Mutating a helical minibinder against an ANP32 family protein

The target was a member of the acidic leucine-rich nuclear phosphoprotein 32 (ANP32) family, with a leucine-rich repeat domain followed by an acidic tail. The site spanned the strands and loops of the repeats and ran on into that tail.

Target sequence: MDMKRRIHLELRNRTPADVKELVLDNCRSKDGKIEGLTDEFEELEFLSTINVCLSSVANLPKLNKLKKLELSDNNISGGLEVLAEKCPNLTHLNLSGNRIKDLSTIEPLKKLESLKSLDLFNCEVTNLSDYRENVFKLLPQLTYLDGYDHDEKEAPDSDAEAYVEGLDDEDDDEDDWRLNYTHLQSVGD

The starting binder had 64 residues in three helices: MRLRRLITKYLRRFWFRYQKSKGDPARSQRIYRVFQFLYRRFRDRDMSLRRLLRIARRYDREFQ

Co-folded model of the target and the binder:
Amino acid sequence: MDMKRRIHLELRNRTPADVKELVLDNCRSKDGKIEGLTDEFEELEFLSTINVCLSSVANLPKLNKLKKLELSDNNISGGLEVLAEKCPNLTHLNLSGNRIKDLSTIEPLKKLESLKSLDLFNCEVTNLSDYRENVFKLLPQLTYLDGYDHDEKEAPDSDAEAYVEGLDDEDDDEDDWRLNYTHLQSVGD
Amino acid sequence: MRLRRLITKYLRRFWFRYQKSKGDPARSQRIYRVFQFLYRRFRDRDMSLRRLLRIARRYDREFQ
């Protein structure tokens, strides 16, 4: 499903100005760019575009209230200066599973003065020597990199711990027969 | 949204442990395979989030 069509469906009966959260995961961008998102989404606080075939964040409109941006599992390798220009109040940015190879690629994120949390896991840049130390030096405003602070303490999430209580007691999953039993065995071994 | 945040938390844990395990190739490979399995299922939505989270919690306990 293309991104413009997906945005229309996700709006339902709302206007863009009513929308605070928009999830476009697993739709498709035809040109590797954001499509169908306008500055009419003036109240947007959370945008997720996981696995939508993006190669850049070009065409992002000005989103002054955007706090959290999920860009996981795309083909992004640069052009991050757009984020500082268009989304100046970002606090959380997830770039995991993209084509980010060098620290120079994330240098423009310095201008995101409110940036607290950055995810780069499953990117080539994480294989550089002293990766964590160098990212924290480059982005001194950052508290968490890949979910851990400079002292290697995990970011707190008390809601997460409370919610998962009881999940281990479930033995029913409607799709369980459709999951390849071999997949679970190969991961477990 | 809460389930997605929880799964991302475990993905970050497994990646962190994977990177800390570089001196133990067998452990490193096992953690990496679990990470890739969970990451791909989460991305592709071919497994329910509740089941995915249950699997993540099981391996989190195993890798402590």

All structures and binding effects here came from calculation rather than experiment. Each mutant carried two binder mutations and was compared with the working design, meaning the best so far. Since they came in pairs, the part each mutation played could only be inferred.

R33E with F37Y was predicted to be neutral. Both helix 2 residues had only grazed the target's tail, and neither replacement made a lasting contact, so there was probably little to lose. The starting design stayed.

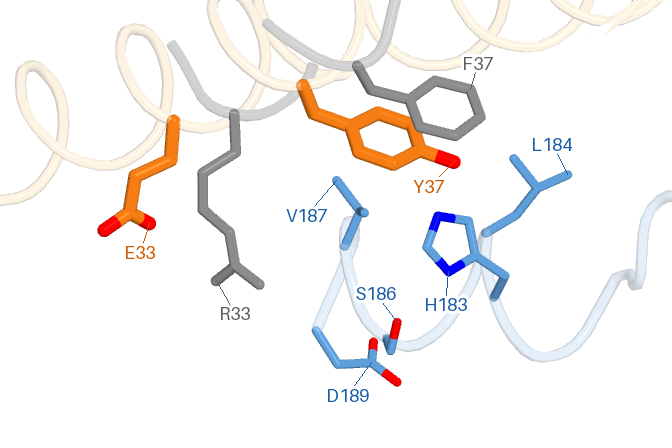
R33E and F37Y near target H183, L184, V187 and D189, with old side chains gray, new ones orange and target residues blue. The close-ups each come from a single predicted structure, whose polar contacts are dashed; the discussion ignores those that don't recur across predictions.

R33A plus R54N was also expected to leave affinity about unchanged, and was not kept. In helix 3, R54 had hydrogen-bonded to the target's E170 backbone, whereas asparagine merely brushed D171. A33 made no steady contact. The binder shifted, but neither arginine seemed essential.

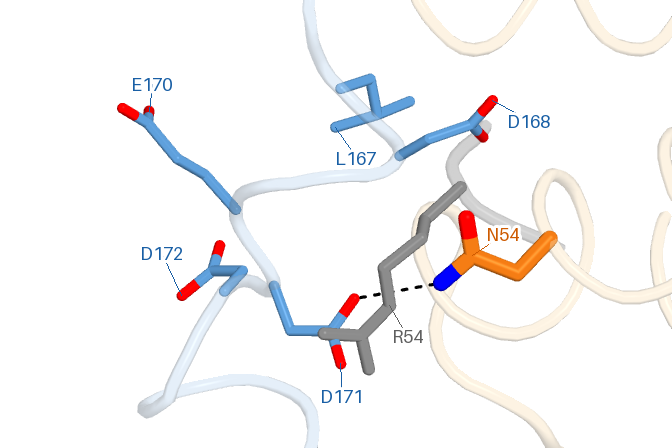
R54N beside target D168, E170, D171 and D172.

T8I and K9R, in helix 1, were expected to enhance affinity. K9 had formed a salt bridge with target E161. Arginine instead paired with E154, packed against it and D157, and hydrogen-bonded to the A155 backbone. Its broad guanidinium group can engage several oxygens at once, which plausibly suited this acidic loop. Position 8 stayed marginal, with isoleucine skimming target E70 and N94. This became the working design.

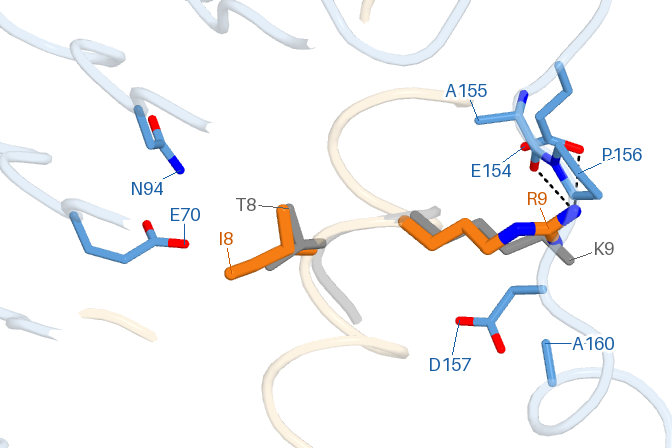
T8I and K9R with target E70, N94, E154, A155 and D157.

The F16W and K22A mutant was predicted to be deleterious and was dropped. Tryptophan kept the helix 1 phenylalanine's packing on target Y148 and E152 and added R132, while alanine gave up a faint contact with target N127. The contacts did not explain the decline.

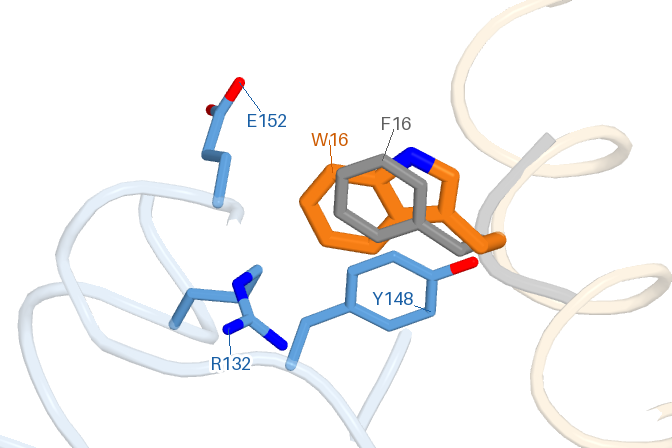
F16W against target R132, Y148 and E152.

Combining L11M with F35Y was expected to reduce affinity sharply. Both original residues lay against target F121, and methionine lost that contact. Y35 kept its packing and gained a hydrogen bond to target N122, but binder W15 and Q36 lost their contacts with that asparagine. Disturbing this snug cluster was a likely cost.

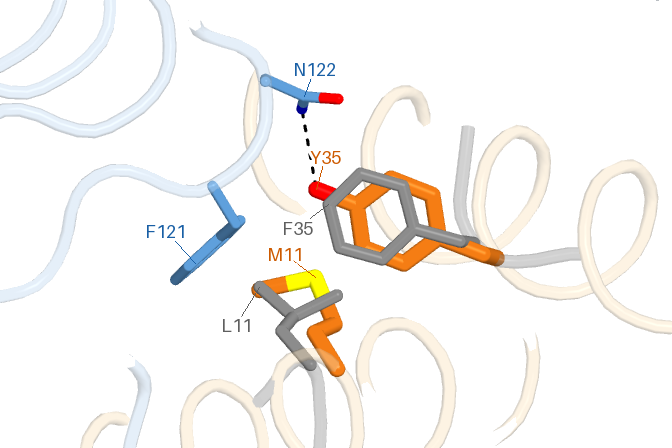
L11M and F35Y around target F121 and N122.

L3T with R43A was predicted to be deleterious. In helix 1, threonine replaced leucine's packing on target Y163 with a hydrogen bond. In helix 2, alanine kept the backbone bond to target N26 but lost the N51 packing and D73 salt bridge. Binder R40 took over that bridge, though binder D44 also came close to D73, a potentially repulsive arrangement.

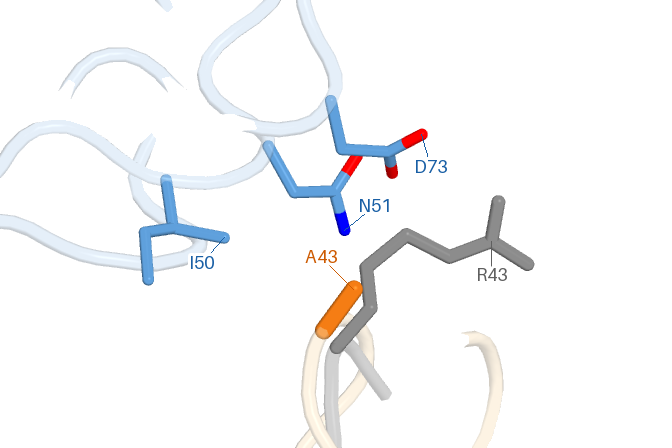
R43A near target I50, N51 and D73.

For L11P and F37L, the prediction was strongly deleterious. L11 had rested on target F121 and F37 on L184, but the mutant could not be placed on the target with confidence. Proline lacks the backbone NH a helix needs, so disruption of helix 1 was a reasonable suspicion.

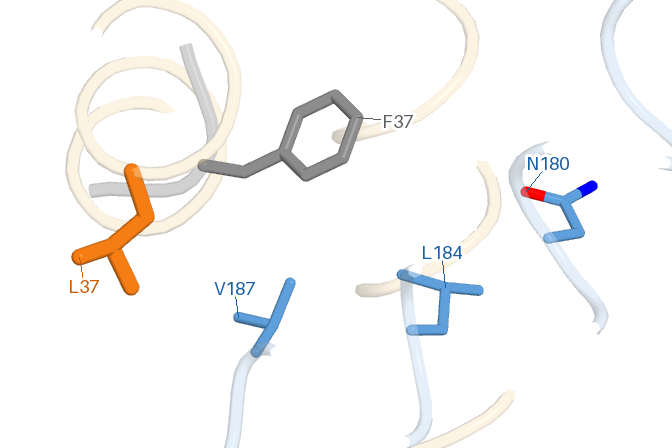
F37L with target N180, L184 and V187.

L3Y and R57K came out neutral in the prediction and were not adopted. Tyrosine lost leucine's contact with target Y163. In helix 3, lysine preserved arginine's packing and D168 salt bridge and added a hydrogen bond to the target's V164 backbone, suggesting that either cation could serve.

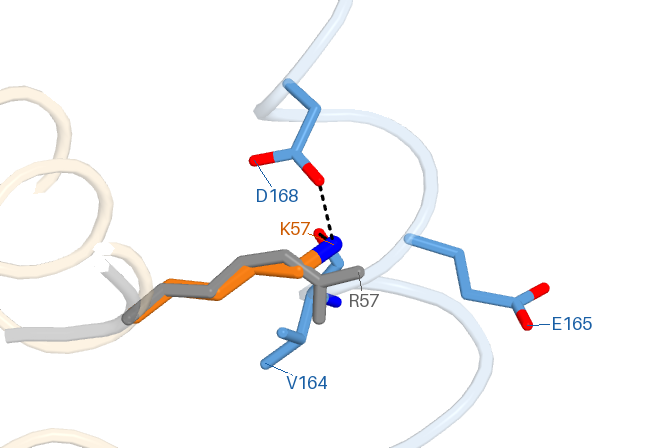
R57K beside target V164, E165 and D168.

Q19M together with Y39R was predicted to be beneficial. Glutamine in helix 1 had hardly reached target T126, and methionine packed against it. In helix 2, arginine exchanged tyrosine's packing on target D73 and F121 for a salt bridge to D73, which binder R43 gave up. Binder R51 also gained a bridge to target D175. A flexible nonpolar chain by the threonine and a cation by the aspartate may both have helped. The working design now carried these alongside T8I and K9R.

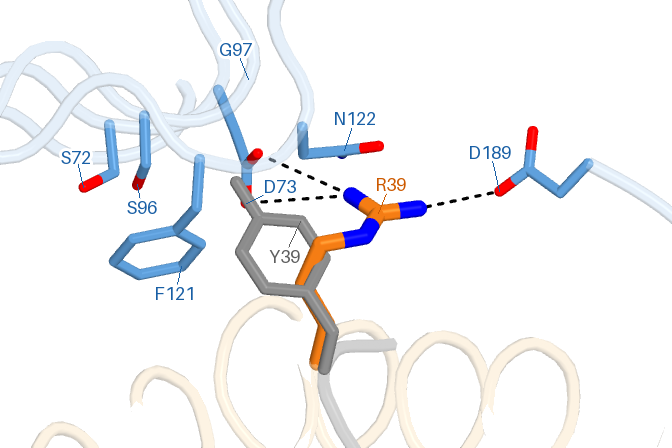
Y39R with target D73, F121 and N122.

A large loss of affinity was expected from Y10W and Y32W. Position 10 remained at the fringe of target V164, and position 32 lost its light contacts with N122 and D189. Elsewhere, binder R4 let go of target D25 and S48, and L6 of V164. The larger rings may have altered how the helices sat together.

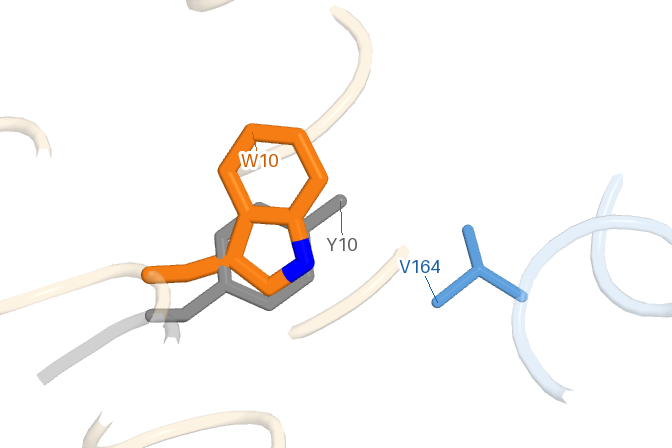
Y10W near target V164.

Y32H with F37N was predicted to be strongly deleterious. Neither aromatic had done more than skim the target, and neither replacement held a contact. The binder shifted, with R4 leaving target D25 and S48 for D73. Perhaps the rings supported the binder's own fold, which would fit the earlier tolerance of tyrosine at 37.

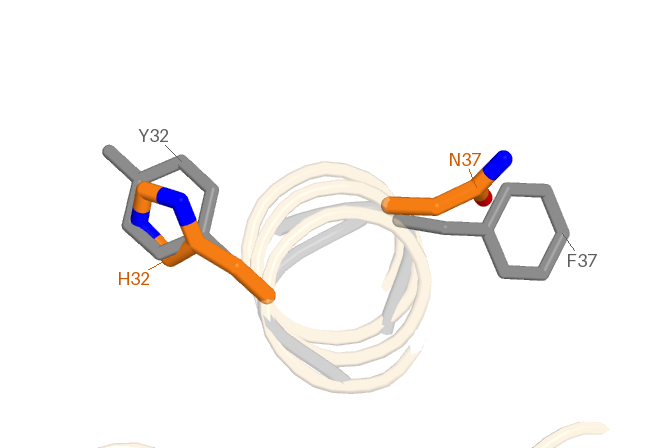
Y32H and F37N, with the old binder overlaid on the new pose and no target residue near enough to draw.

F16I and R58H were expected to reduce affinity greatly. Isoleucine retained target Y148 but lost E152. In helix 3, histidine packed on target W177 in place of arginine's D176 salt bridge and D172 backbone bond. Shorter and mostly uncharged, it was probably a poor partner for this acidic stretch. Binder R51 also lost its D175 bridge.

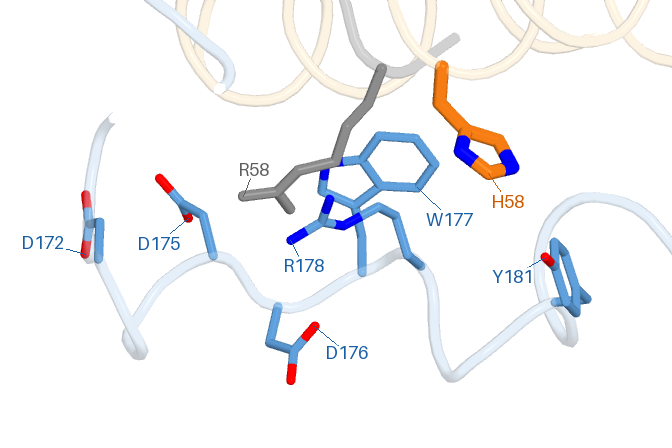
R58H among target D172, D175, D176 and W177.

The pair L6M and R33I was predicted to be highly deleterious. Methionine kept leucine's contacts with target A160 and V164 but lost Y163, while isoleucine gained packing on Y181, L184 and Q185. Position 33 had tolerated glutamate and alanine, which cast suspicion on L6M, although the new tail contacts could also have been unhelpful.

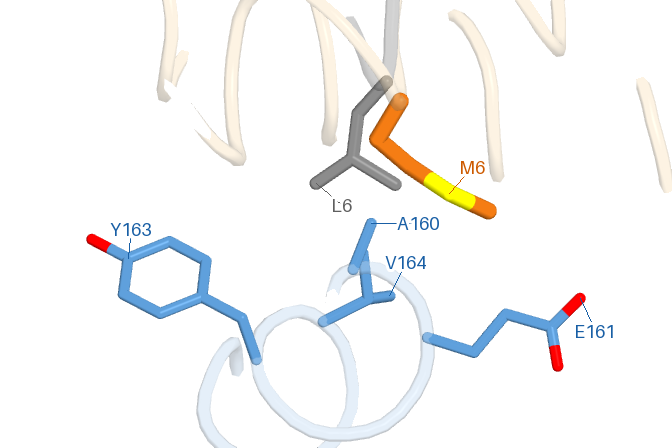
L6M against target A160, Y163 and V164.

F16L plus R45F was expected to reduce affinity. Like isoleucine, leucine reached target Y148 but not E152. In the loop after helix 2, phenylalanine replaced a salt bridge to target D25 with packing on D25 and N26, presumably a poor trade on so polar a surface.

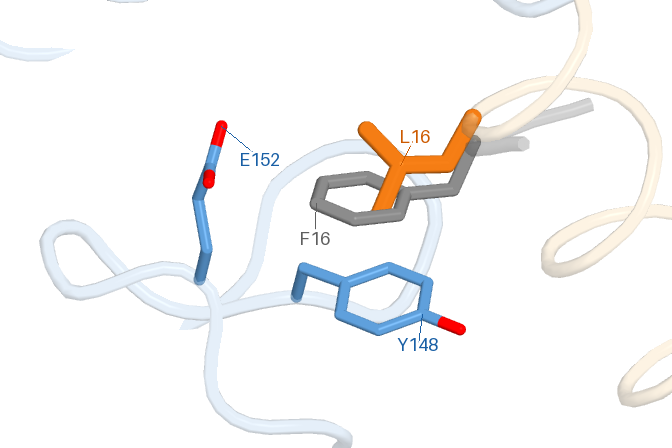
F16L beside target Y148 and E152.

With R4Y and R13W, both in helix 1, affinity was expected to fall steeply. Tyrosine kept the hydrogen bond to target S48 and packed on F46, I50 and E70, but lost the D25 salt bridge. Tryptophan lost the bridge to target E154 and only brushed Y148. The added aromatic packing apparently could not repay two lost charge pairs.

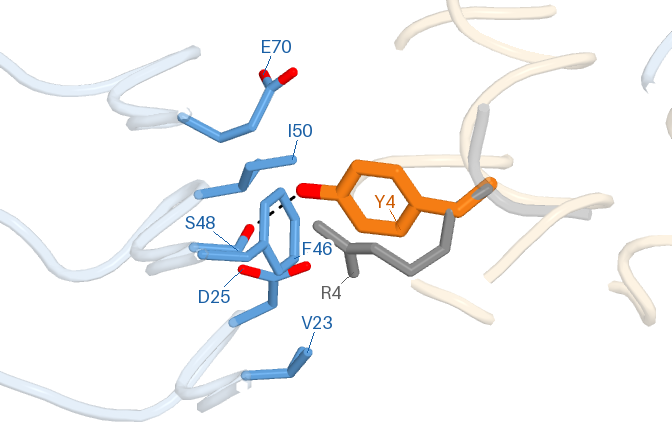
R4Y with target D25, F46, S48, I50 and E70.

Y10T and R57K together were predicted to be strongly deleterious. Threonine lost tyrosine's slight contact with target V164. Lysine packed on V164 and L167 without arginine's backbone hydrogen bond, and the binder shifted, taking R4 off target D25 and S48. R57K had appeared in a neutral mutant earlier, so Y10T was the likelier cause.

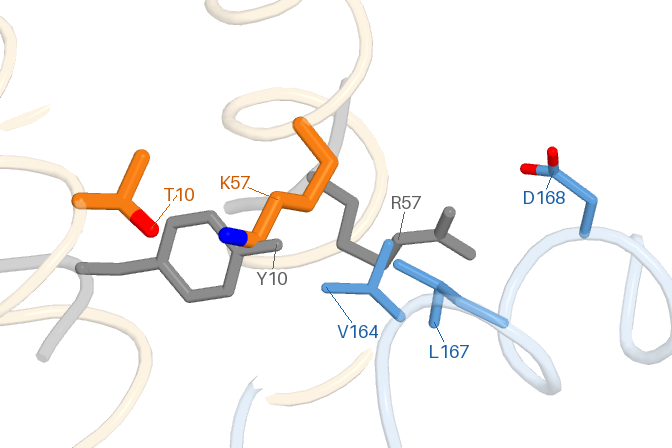
Y10T and R57K near target V164, L167 and D168.

L11V with R51D was expected to reduce affinity severely. Valine still packed on target F121, but aspartate in helix 3 lost the D175 salt bridge and R178 packing, and the binder moved. A negative charge facing the acidic tail was plausibly repelled.

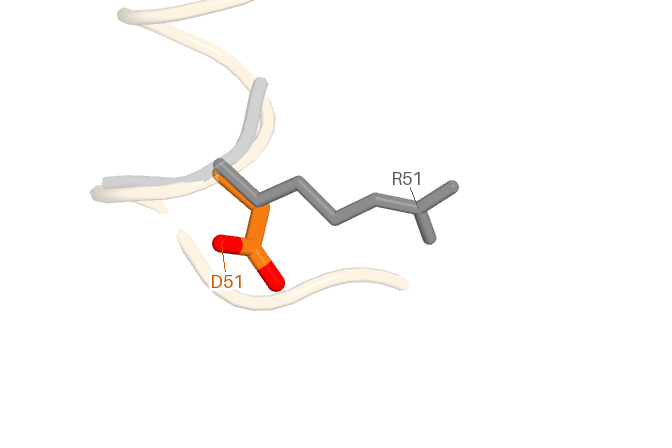
R51D, with the old binder overlaid on the new pose and no target residue near enough to draw.

L53G and R61Y, both in helix 3, were predicted to be very deleterious. Leucine had packed on target Y163 and L167, whereas glycine scarcely reached L167, and the pose changed. Neither residue at 61 held a target contact. Glycine removed a nonpolar contact and tends to destabilize helices, making it the more probable cause.

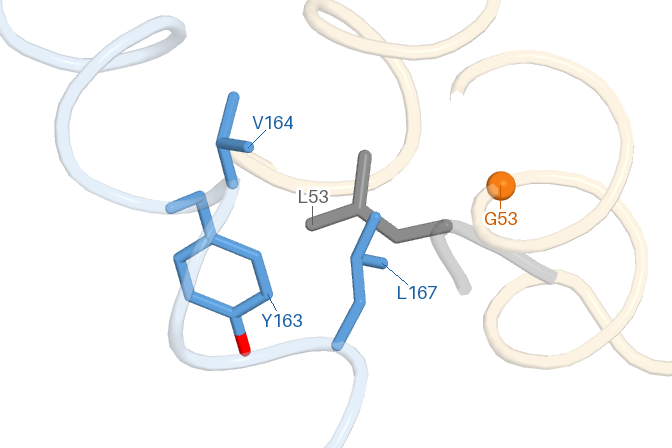
L53G with target Y163, V164 and L167.

The best design overall carried T8I, K9R, Q19M and Y39R. It was expected to bind more tightly than the start, and its interface was modelled with confidence.

Final sequence: MRLRRLIIRYLRRFWFRYMKSKGDPARSQRIYRVFQFLRRRFRDRDMSLRRLLRIARRYDREFQ

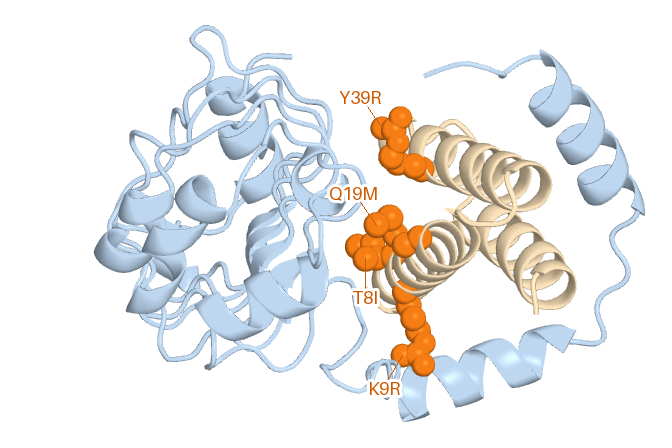
The final complex, with the target pale blue, the binder pale orange and side chains that differ from the start as orange spheres.

The predictions favored a binder that met this target's acidic groups with long, positive side chains. Binder R4 and R45 paired with target D25, R39 with D73, R12 with D119, R9 and R13 with E154, and R51 and R58 with D175 and D176.

They also favored closely fitted nonpolar contacts: binder L11, W15 and F35 around target F121, F16 on Y148, M19 on T126, and L6 and L53 on the helix bearing Y163. Every mutant that altered L6, L11, F16 or L53 fared worse, even with conservative replacements, and so did those altering the peripheral tyrosines at 10 and 32. Positions 3, 33, 54 and 57 looked more forgiving.

On these predictions, the changes to avoid were trading salt bridges for aromatic bulk, facing the acidic tail with a negative charge, and putting proline or glycine into the interface helices.